User: A phenylalanine in the binder's second loop sits in a greasy hollow of the target, a DUF3572 family protein from Phaeovulum. The binder is a nanobody. I'd like to go through a series of replacements, each made on the running best, and learn what each one does. Here are the sequences, with residues numbered straight along each chain.
Target: MRIGQDTAEDLAASATIWLAGDPEIAGGFLSATGLAPEDLAQVAGDRGFLLAVLDYLLQRDDWVLAFARDQGIDPALPMLARQVLAGRAGMNWT
Starting binder: QVQLVESGGGLVQAGGSLRLSCAVSGRTSDIQALGWFRQAPGKEREFVATISWLFEGTLYADSVKGRFTISRDTAKNMVFLQMNSLKIEDTALYYCAVALQGRNPNPRLPSSYDYWGQGTQVTVSS

The two are predicted to dock like this:
Amino acid sequence: MRIGQDTAEDLAASATIWLAGDPEIAGGFLSATGLAPEDLAQVAGDRGFLLAVLDYLLQRDDWVLAFARDQGIDPALPMLARQVLAGRAGMNWT
Amino acid sequence: QVQLVESGGGLVQAGGSLRLSCAVSGRTSDIQALGWFRQAPGKEREFVATISWLFEGTLYADSVKGRFTISRDTAKNMVFLQMNSLKIEDTALYYCAVALQGRNPNPRLPSSYDYWGQGTQVTVSS
């Protein structure tokens, strides 16, 4: 299964919206990344922010499954999106 | 208990620009996302764009990428849709809609949104 850059960015944006829908998950993301709420406008949409969103989602299989169900997508797609956004770093899997 | 009022619609020639506004009032503390949708006569309501309320992440329909920009003024509880390079196909009634937290919605689906405005008409002429 292959996805393009635009699709990967759209998946990461969808994940951003999904994480924000649960206050405990959203709070955990801010805590884990060290981002303050006032910093979000400066980083929203940046590749690094989108990678952090996907990395956080991918820590929990139940979140990945719930996200995929909510979006109507294959649950393998969040990891593929993360790999595409990471570029060369993602391509060096062992 | 959320009220949404769209404004800024009108008649514009193809290639022109409009900026839509959505004023959000009532209980805003539980909002997850605000989306823009549009409906042309005889068609189903179509996703245009959405913005996350907390993270301000954005998502766009393929048909509007690069031409439309969604943004938010948090101080005034306003969301905007800047529409550039307008095409005749963009003619529709434009709605803003709000999804509440705890729903984990698919932002592309109208069924994921809990409150809707009454719409503002955008008409693009040749």
């Amino acid at each position: 299964m292959r996805i393009g850059q635009d699709t990967a960015e759209d998946l990461a944006a969808s994940a951003t919206i999904w994480l924000a829908g649960d206050p405990e998950i959203a709070g955990g993301f801010l805590s884990a990344t060290g981002l303050a709420p006032e910093d979000l406008a400066q980083v929203a949409g940046d590749r690094g922010f989108l990678l952090a969103v996907l990395d956080y989602l991918l820590q929990r299989d139940d979140w990945v499954l719930a996200f995929a169900r909510d979006q109507g997508i294959d649950p393998a797609l969040p990891m593929l999106a993360r790999q595409v956004l990471a570029g060369r770093a993602g391509m060096n899997w062992t | 208990q959320v009220q949404l009022v769209e404004s800024g619609g009108g008649l514009v020639q193809a290639g022109g620009s409009l900026r839509l506004s959505c004023a959000v009032s009532g209980r805003t503390s539980d909002i997850q996302a605000l989306g823009w949708f549009r409906q042309a006569p005889g068609k189903e309501r179509e996703f245009v764009a959405t913005i996350s309320w907390l993270f301000e992440g954005t998502l766009y329909a393929d048909s509007v990428k690069g031409r439309f920009t969604i943004s938010r003024d948090t101080a005034k509880n306003m969301v905007f849709l800047q529409m550039n390079s307008l095409k005749i196909e963009d003619t529709a009634l434009y709605y803003c809609a709000v999804a509440l937290q705890g729903r984990n919605p698919n932002p592309r689906l109208p069924s994921s949104y809990d409150y809707w405005g009454q719409g503002t008409q955008v008409t693009v002429s040749s």

Expert: That phenylalanine is F55, in CDR2. In the starting model it presses against target residues T16, L19, A20, A26, F29, L30, L40 and F49, a largely nonpolar patch. Around it, the binder's Q32 and CDR3 meet the target's I17 to P23 stretch, while the binder's K65 forms a salt bridge with the target's D10. Every structure and binding effect here is computed, presumably a reasonable guess from a structure prediction model, and none is measured.

User: The first step is in CDR3. With N104R, does the binder become less sticky toward the target?

Expert: No, it is predicted to be about equally sticky, so the running best stays as it is. N104 rests against the target's W18. R104 keeps that contact and adds D22, including a salt bridge. The charges suit each other, but this pairing brings no clear predicted gain here.

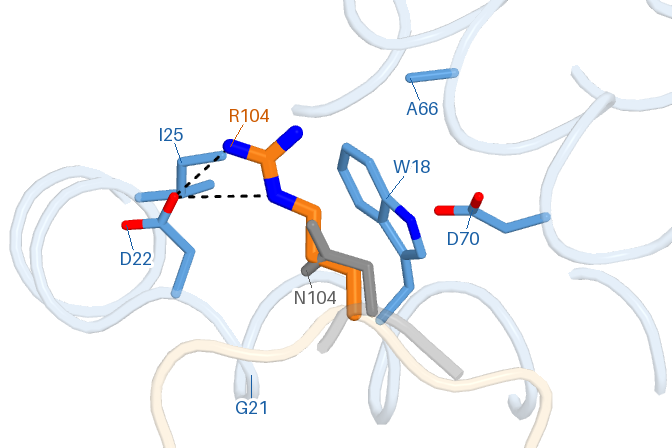
N104R, with the old side chain in gray, the new one in orange and target residues including W18, D22 and D70 in blue. The close-ups each come from a single predicted structure, whose polar contacts are dashed; a bond that most other predictions lack is treated as absent in the text.

User: Next, CDR2. Would T50L disrupt binding to the target?

Expert: Yes, binding is predicted to be weaker, and T50L is dropped. T50 only grazes the target's I17, and with L50 the model finds no placement it trusts. Leucine is bulkier and lacks threonine's hydroxyl, so it may fit poorly at this lightly used spot.

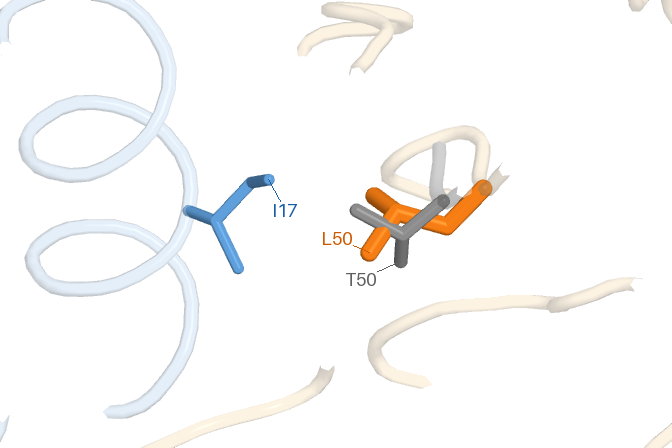
T50L beside the target's I17.

User: Staying in CDR2, tell me plainly whether G57K helps or harms the binder's binding.

Expert: It harms it, by a large predicted margin, and G57 stays. Glycine has no side chain, and here it lightly meets the target's T16, I17 and A44. K57 leaves the model without a reliable pose. A likely reason is that lysine brings a long, charged chain to a mostly nonpolar area.

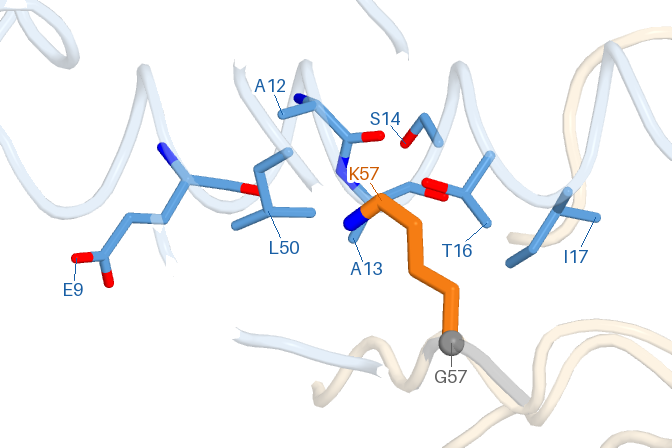
G57K laid onto the earlier design's pose, near target residues including A13, T16, I17 and L50.

User: Back to CDR3. What does P107D do to binding?

Expert: It weakens it, according to the prediction, so P107 remains. The proline lies against the target's I17, one nonpolar side chain on another. With D107 the modelled pose is no longer dependable. Aspartate's negative charge probably makes it a poor partner for isoleucine.

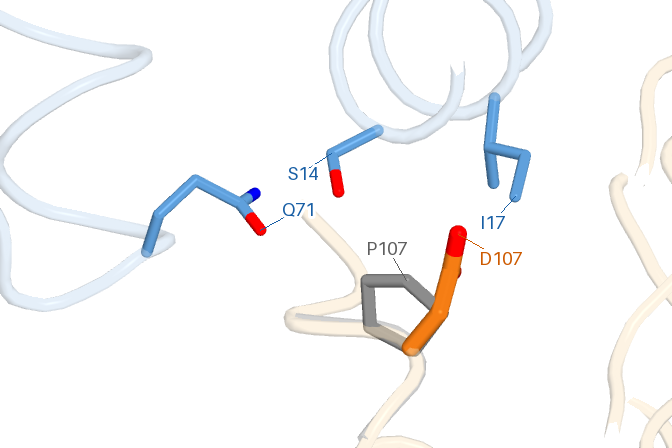
P107D laid onto the earlier design's pose, near the target's S14, I17 and Q71.

User: Suppose Q32N were introduced into the binder's CDR1. What would happen to its binding?

Expert: It would likely improve, on the model's estimate, and N32 joins the running best. The Q32 side chain hydrogen-bonds to the backbone of the target's I17 and touches G21. N32, a shorter side chain with the same amide group, bonds to the backbone of G21 instead and still touches that residue.

Elsewhere, the binder's L54 gains contact with the target's L40, but S52 loses I17, and Q101 loses both its hydrogen bond to the A20 backbone and its contact with G21. With losses alongside the gains, the contacts don't explain the improvement.

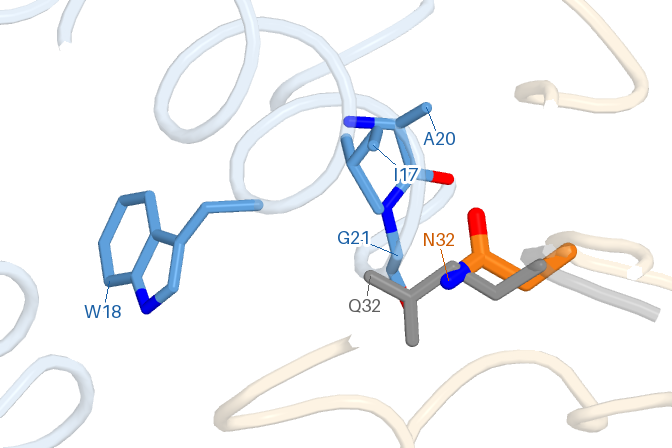
Q32N near the target's I17, W18, A20 and G21.

User: Now the phenylalanine in the hollow. If you can, please tell me: with F55Y, does the binder become less sticky toward the target?

Expert: Yes, far less sticky in the prediction, and F55 is kept. It fills a pocket lined by the target's T16, A20, A26, F29, L30, L40 and F49. Tyrosine keeps the aromatic ring but adds a hydroxyl, and the model loses confidence in the pose. Placing that polar group among mostly nonpolar neighbors is the probable cost.

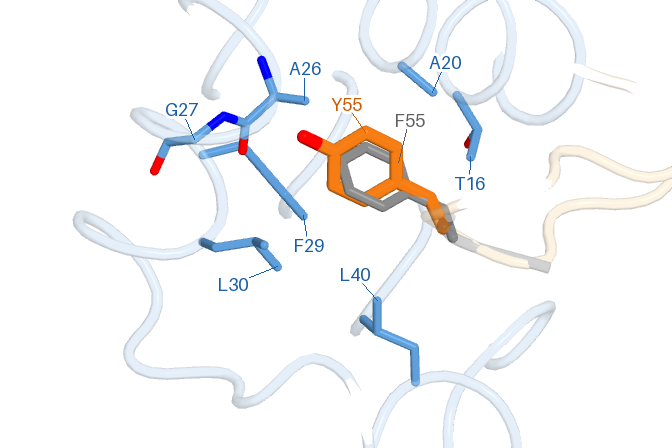
F55Y laid onto the earlier design's pose, near target residues including A26, F29, L30 and L40.

User: N104R comes up again, this time with N32 in place. Would it disrupt binding to the target?

Expert: No, it is now predicted to enhance binding, and R104 enters the running best. In this background N104 merely brushes the target's I17, while R104 lightly meets W18 and D70. Those slight contacts don't account for the gain. The same replacement made no clear difference before Q32N, so its value seems to depend on the surrounding design.

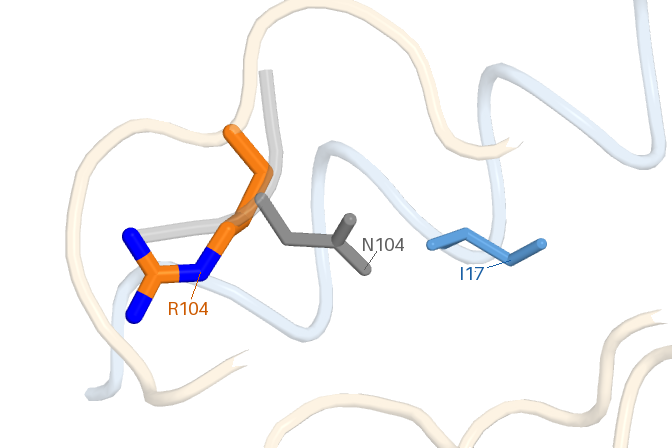
N104R in the design carrying N32, near the target's I17.

User: In CDR2, tell me plainly whether S52T helps or harms the binder's binding.

Expert: Harms, and the predicted loss is large, so S52 stays. This small serine just reaches the target's I17 and A20. Threonine keeps the hydroxyl and adds only a methyl group, yet the model can't place the binder with confidence. Perhaps there is little room for the extra bulk.

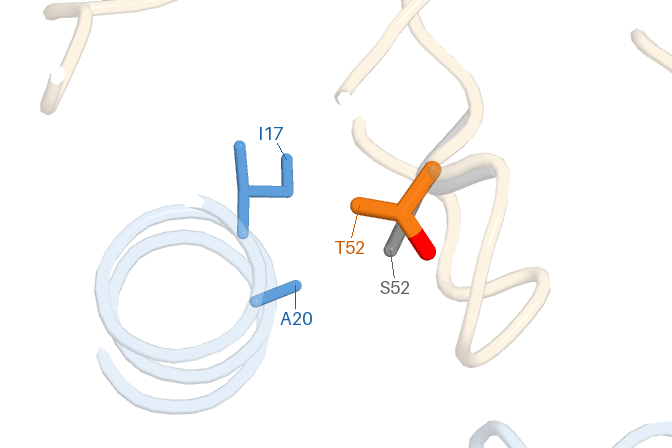
S52T near the target's I17 and A20.

User: What does L59R, at the far end of CDR2, do to binding?

Expert: It weakens binding greatly, as modelled, and is not carried forward. L59 lies against the target's D10. Arginine's positive charge could in principle attract that aspartate, but no trustworthy pose emerges to show such a pairing. The opposite charge is evidently not enough, and arginine's greater size and polarity may be the problem.

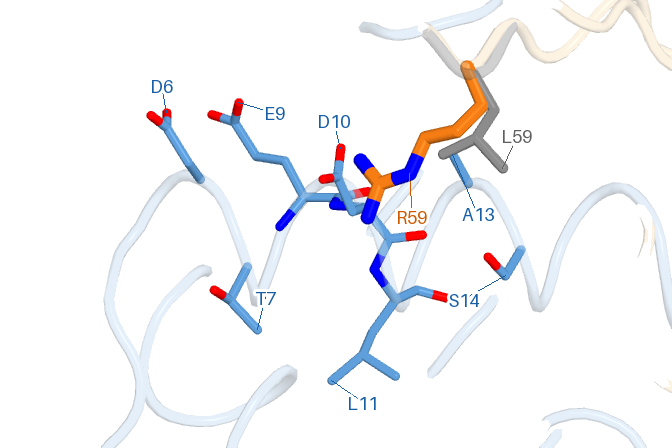
L59R laid onto the earlier design's pose, near target residues including D6, D10, A13 and S14.

User: Suppose N106L were introduced into CDR3. What would happen to the binding?

Expert: It would probably weaken, with a large predicted drop, so N106 remains. The asparagine lightly touches the target's D70 and Q71, both polar. With L106 the model reaches no firm pose. Leucine's side chain can't hydrogen-bond, which plausibly makes it a poor match for these neighbors.

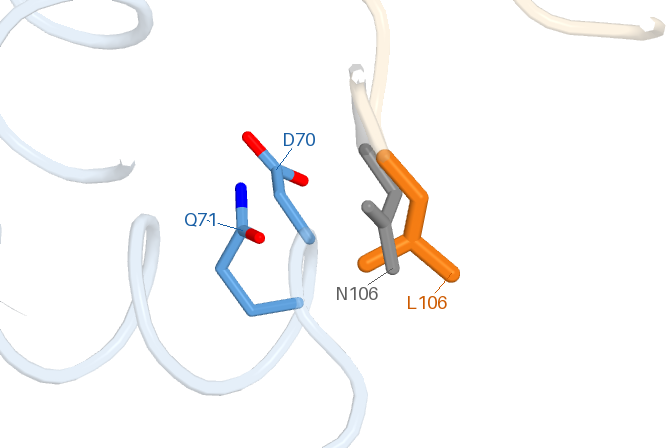
N106L near the target's D70 and Q71.

User: The running best has arginine at 104. With R104K, does the binder become less sticky toward the target?

Expert: Yes, less sticky by prediction, and R104 is retained. This is a surprise from the contacts alone: R104 only skims the target's W18 and D70, whereas K104 rests on W18 and D22 and forms a salt bridge with D22. Lysine keeps the positive charge, so charge by itself doesn't explain what arginine offers, and the modelled contacts leave the question open.

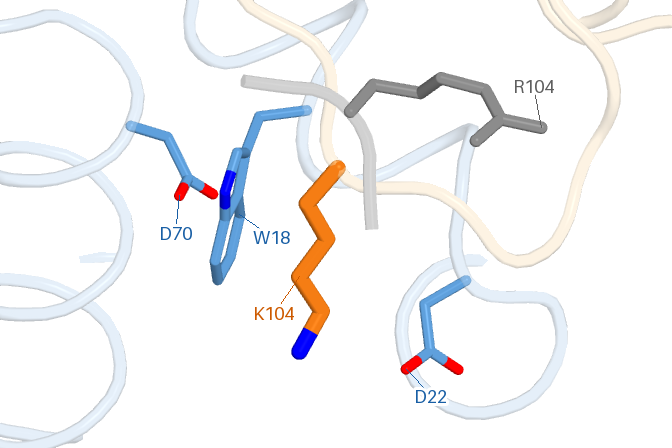
R104K near the target's W18, D22 and D70.

User: Also in CDR3, would Q101L disrupt binding to the target?

Expert: No, predicted binding looks much the same, and Q101 stays in the running best. Q101 sits against the target's P23, while L101 shifts to G21. The binder's N106 also gains a hydrogen bond to the backbone of Q71. Both versions make modest contact at 101, which may be why polarity matters little here.

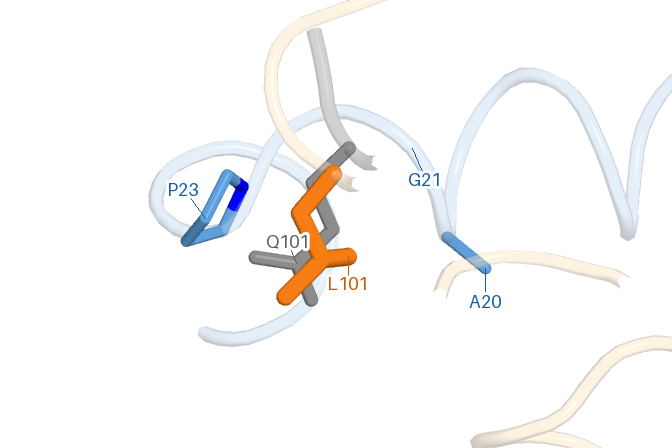
Q101L near the target's A20, G21 and P23.

User: Position 57 returns, with a different side chain. Tell me plainly whether G57V helps or harms the binder's binding.

Expert: Helps, with a large predicted gain, and V57 is carried forward. G57 scarcely meets the target's T16 and A44. V57 presses against A13, T16, A44, F49 and L50, so a compact nonpolar side chain appears to suit the area where charged lysine fared badly.

Other binder residues change too. N32 gains a hydrogen bond to the I17 backbone and contact with A20, and F55 gains contact with L19.

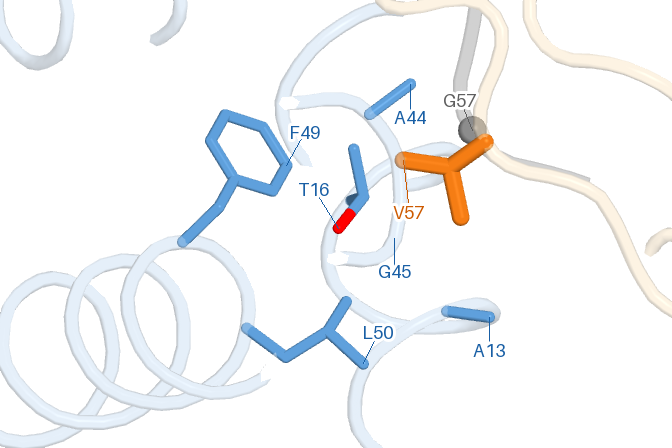
G57V near the target's A13, T16, A44, G45, F49 and L50.

User: What does L54F, nearby in CDR2, do to binding?

Expert: Nothing notable; predicted binding holds steady, and L54 is kept. The leucine touches the target's L40. F54 keeps that contact and spreads onto L30 and P37. Both side chains are nonpolar and seem acceptable here, though the wider contact brings no clear benefit.

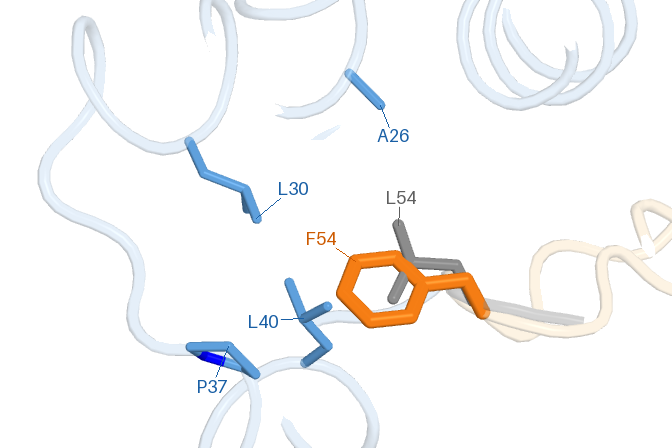
L54F near the target's A26, L30, P37 and L40.

User: Suppose N32F were introduced into CDR1. What would happen to the binding?

Expert: It would probably weaken, the model suggests, so N32 remains. The asparagine side chain hydrogen-bonds to the backbones of the target's I17 and G21, and also touches A20 and G21. F32 touches I17, A20 and G21 but has no polar group to make those bonds, a likely reason for the loss.

There are shifts elsewhere: the binder's L59 gains I17, Q101 gains G21, and R108 trades its salt bridge with D10 for a hydrogen bond to S14.

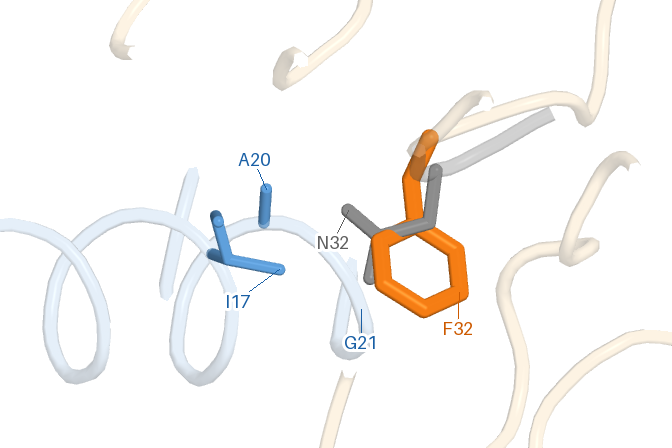
N32F near the target's I17, A20 and G21.

User: Valine now occupies position 57. With V57I, does the binder become less sticky toward the target?

Expert: Yes, less sticky in the model's view, and V57 holds its place. I57 still meets the target's A13, T16, A44 and F49, but loses L50. Isoleucine is just as nonpolar, so its extra size is the likelier drawback.

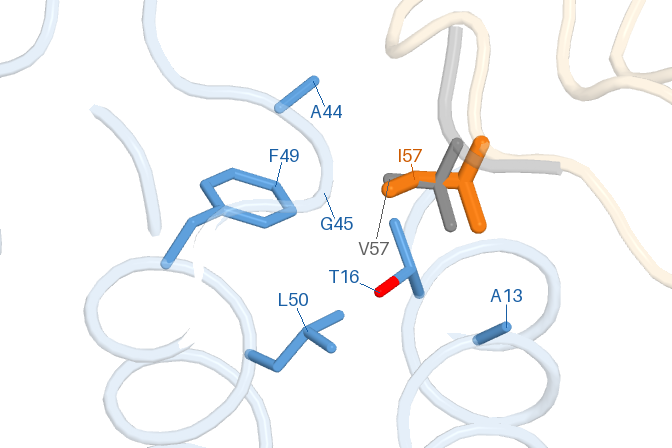
V57I near the target's A13, T16, A44, G45, F49 and L50.

User: Would E56M, next door in CDR2, disrupt binding to the target?

Expert: No, binding is predicted to be nearly unchanged, and E56 stays. It rests against the target's A41, while M56 makes only faint contact with A41 and A44. Losing the negative charge has no clear predicted effect, perhaps because E56 has no charged partner in the model.

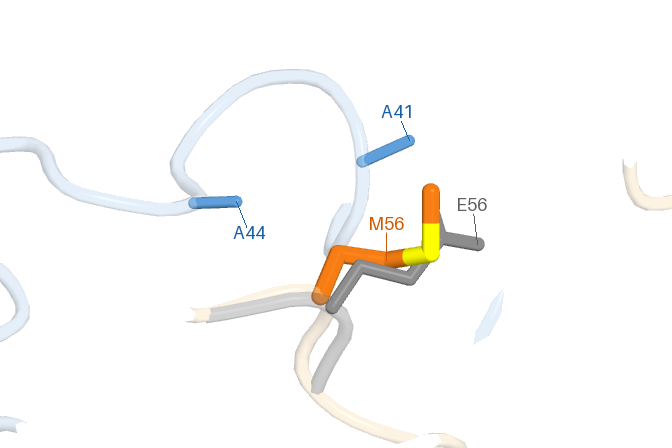
E56M near the target's A41 and A44.

User: L59R appears again, now with V57 present. Tell me plainly whether it helps or harms the binder's binding.

Expert: Harms, again by a large predicted margin, and L59 stays. As before, leucine lies against the target's D10, and arginine leaves the pose unresolved. The improved neighborhood doesn't rescue it, so the earlier inference stands: a large, charged side chain seems unsuited to this position.

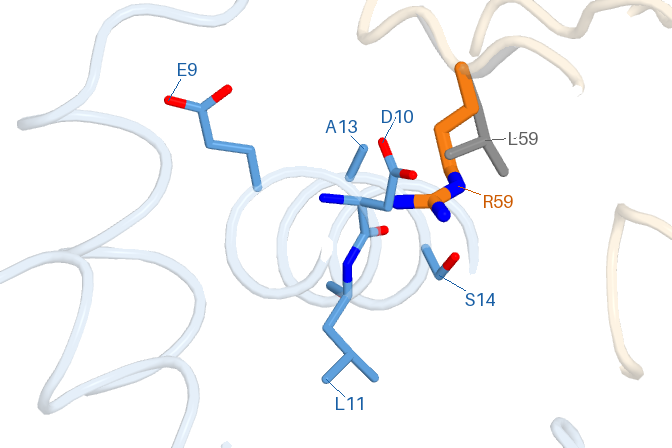
L59R laid onto the pose of the design carrying V57, near the target's E9, D10, L11, A13 and S14.

User: And F55I, back in the hollow: what does it do to binding?

Expert: It weakens binding greatly, on the prediction, and F55 is retained. Isoleucine still touches the target's T16, L40 and F49 and picks up A44, but gives up L19, A20, F29 and L30. The binder's N32 also loses its hydrogen bond to the G21 backbone. Isoleucine is nonpolar but smaller and has no aromatic ring, so it probably fills the pocket less well.

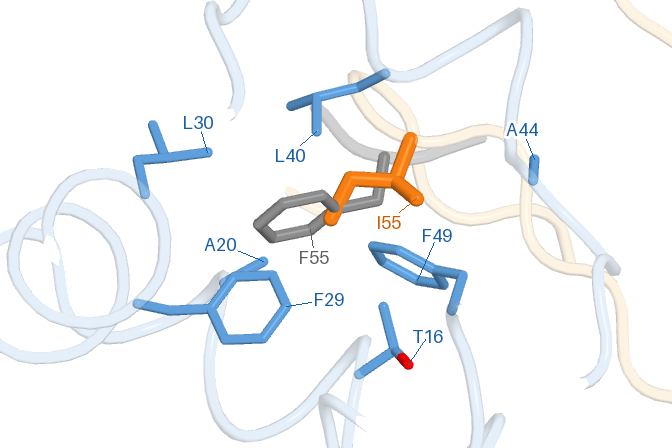
F55I near target residues including T16, F29, L30, L40, A44 and F49.

User: Which design stands at the end, then?

Expert: The overall best is the starting binder with Q32N, N104R and G57V. Its binding is predicted to be far better than the start's, and its modelled interface is confident. Whether it really binds remains unknown.
Final binder: QVQLVESGGGLVQAGGSLRLSCAVSGRTSDINALGWFRQAPGKEREFVATISWLFEVTLYADSVKGRFTISRDTAKNMVFLQMNSLKIEDTALYYCAVALQGRRPNPRLPSSYDYWGQGTQVTVSS

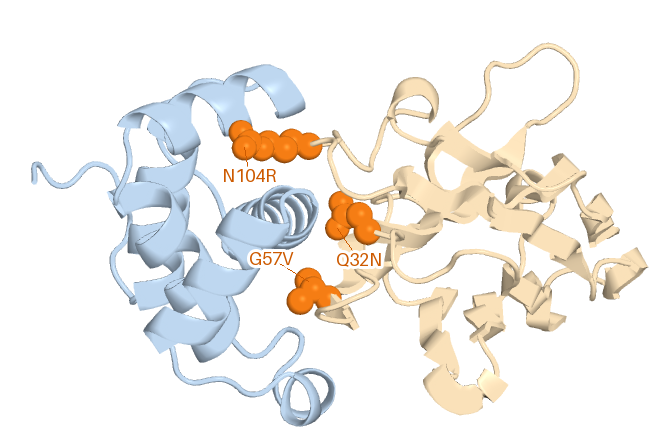
The whole final complex, with the target in pale blue, the binder in pale orange and the side chains that differ from the start as orange spheres.

User: What does this target want from a binder?

Expert: The predictions favor a nonpolar core in CDR2 with polar contacts around it. At its center, F55 fills the hollow between the target's T16, L19, A20, F29, L30, L40 and F49. Keep phenylalanine: tyrosine adds polarity, isoleucine loses the ring, and both are predicted to be far worse. Beside it, position 57 favors valine, compact and nonpolar, over bare glycine, charged lysine or larger isoleucine.

At 32, favor asparagine, whose side chain bonds to the backbones of I17 and G21. Glutamine and phenylalanine both rank lower in the predictions. At 104, favor arginine, which in the final model meets W18 and pairs with D22. Hold that lesson loosely, because its benefit appears only after Q32N, and lysine can make the same pairing yet fares worse.

Keep L59 beside D10, and avoid arginine there. The binder's K65 and R108 already supply positive charge to D10. Keep N106 polar near Q71 and P107 nonpolar against I17. T50 and S52 touch little, but the one larger side chain tried at each is predicted to hurt, so light contact doesn't mean spare room.

Positions 54, 56 and 101 look more forgiving, since the single replacement tried at each changes little. Overall, the predictions favor filling the hollow with nonpolar side chains of the right size, bonding to the exposed backbone around I17 and G21, and avoiding charge or added bulk where the fit is already close.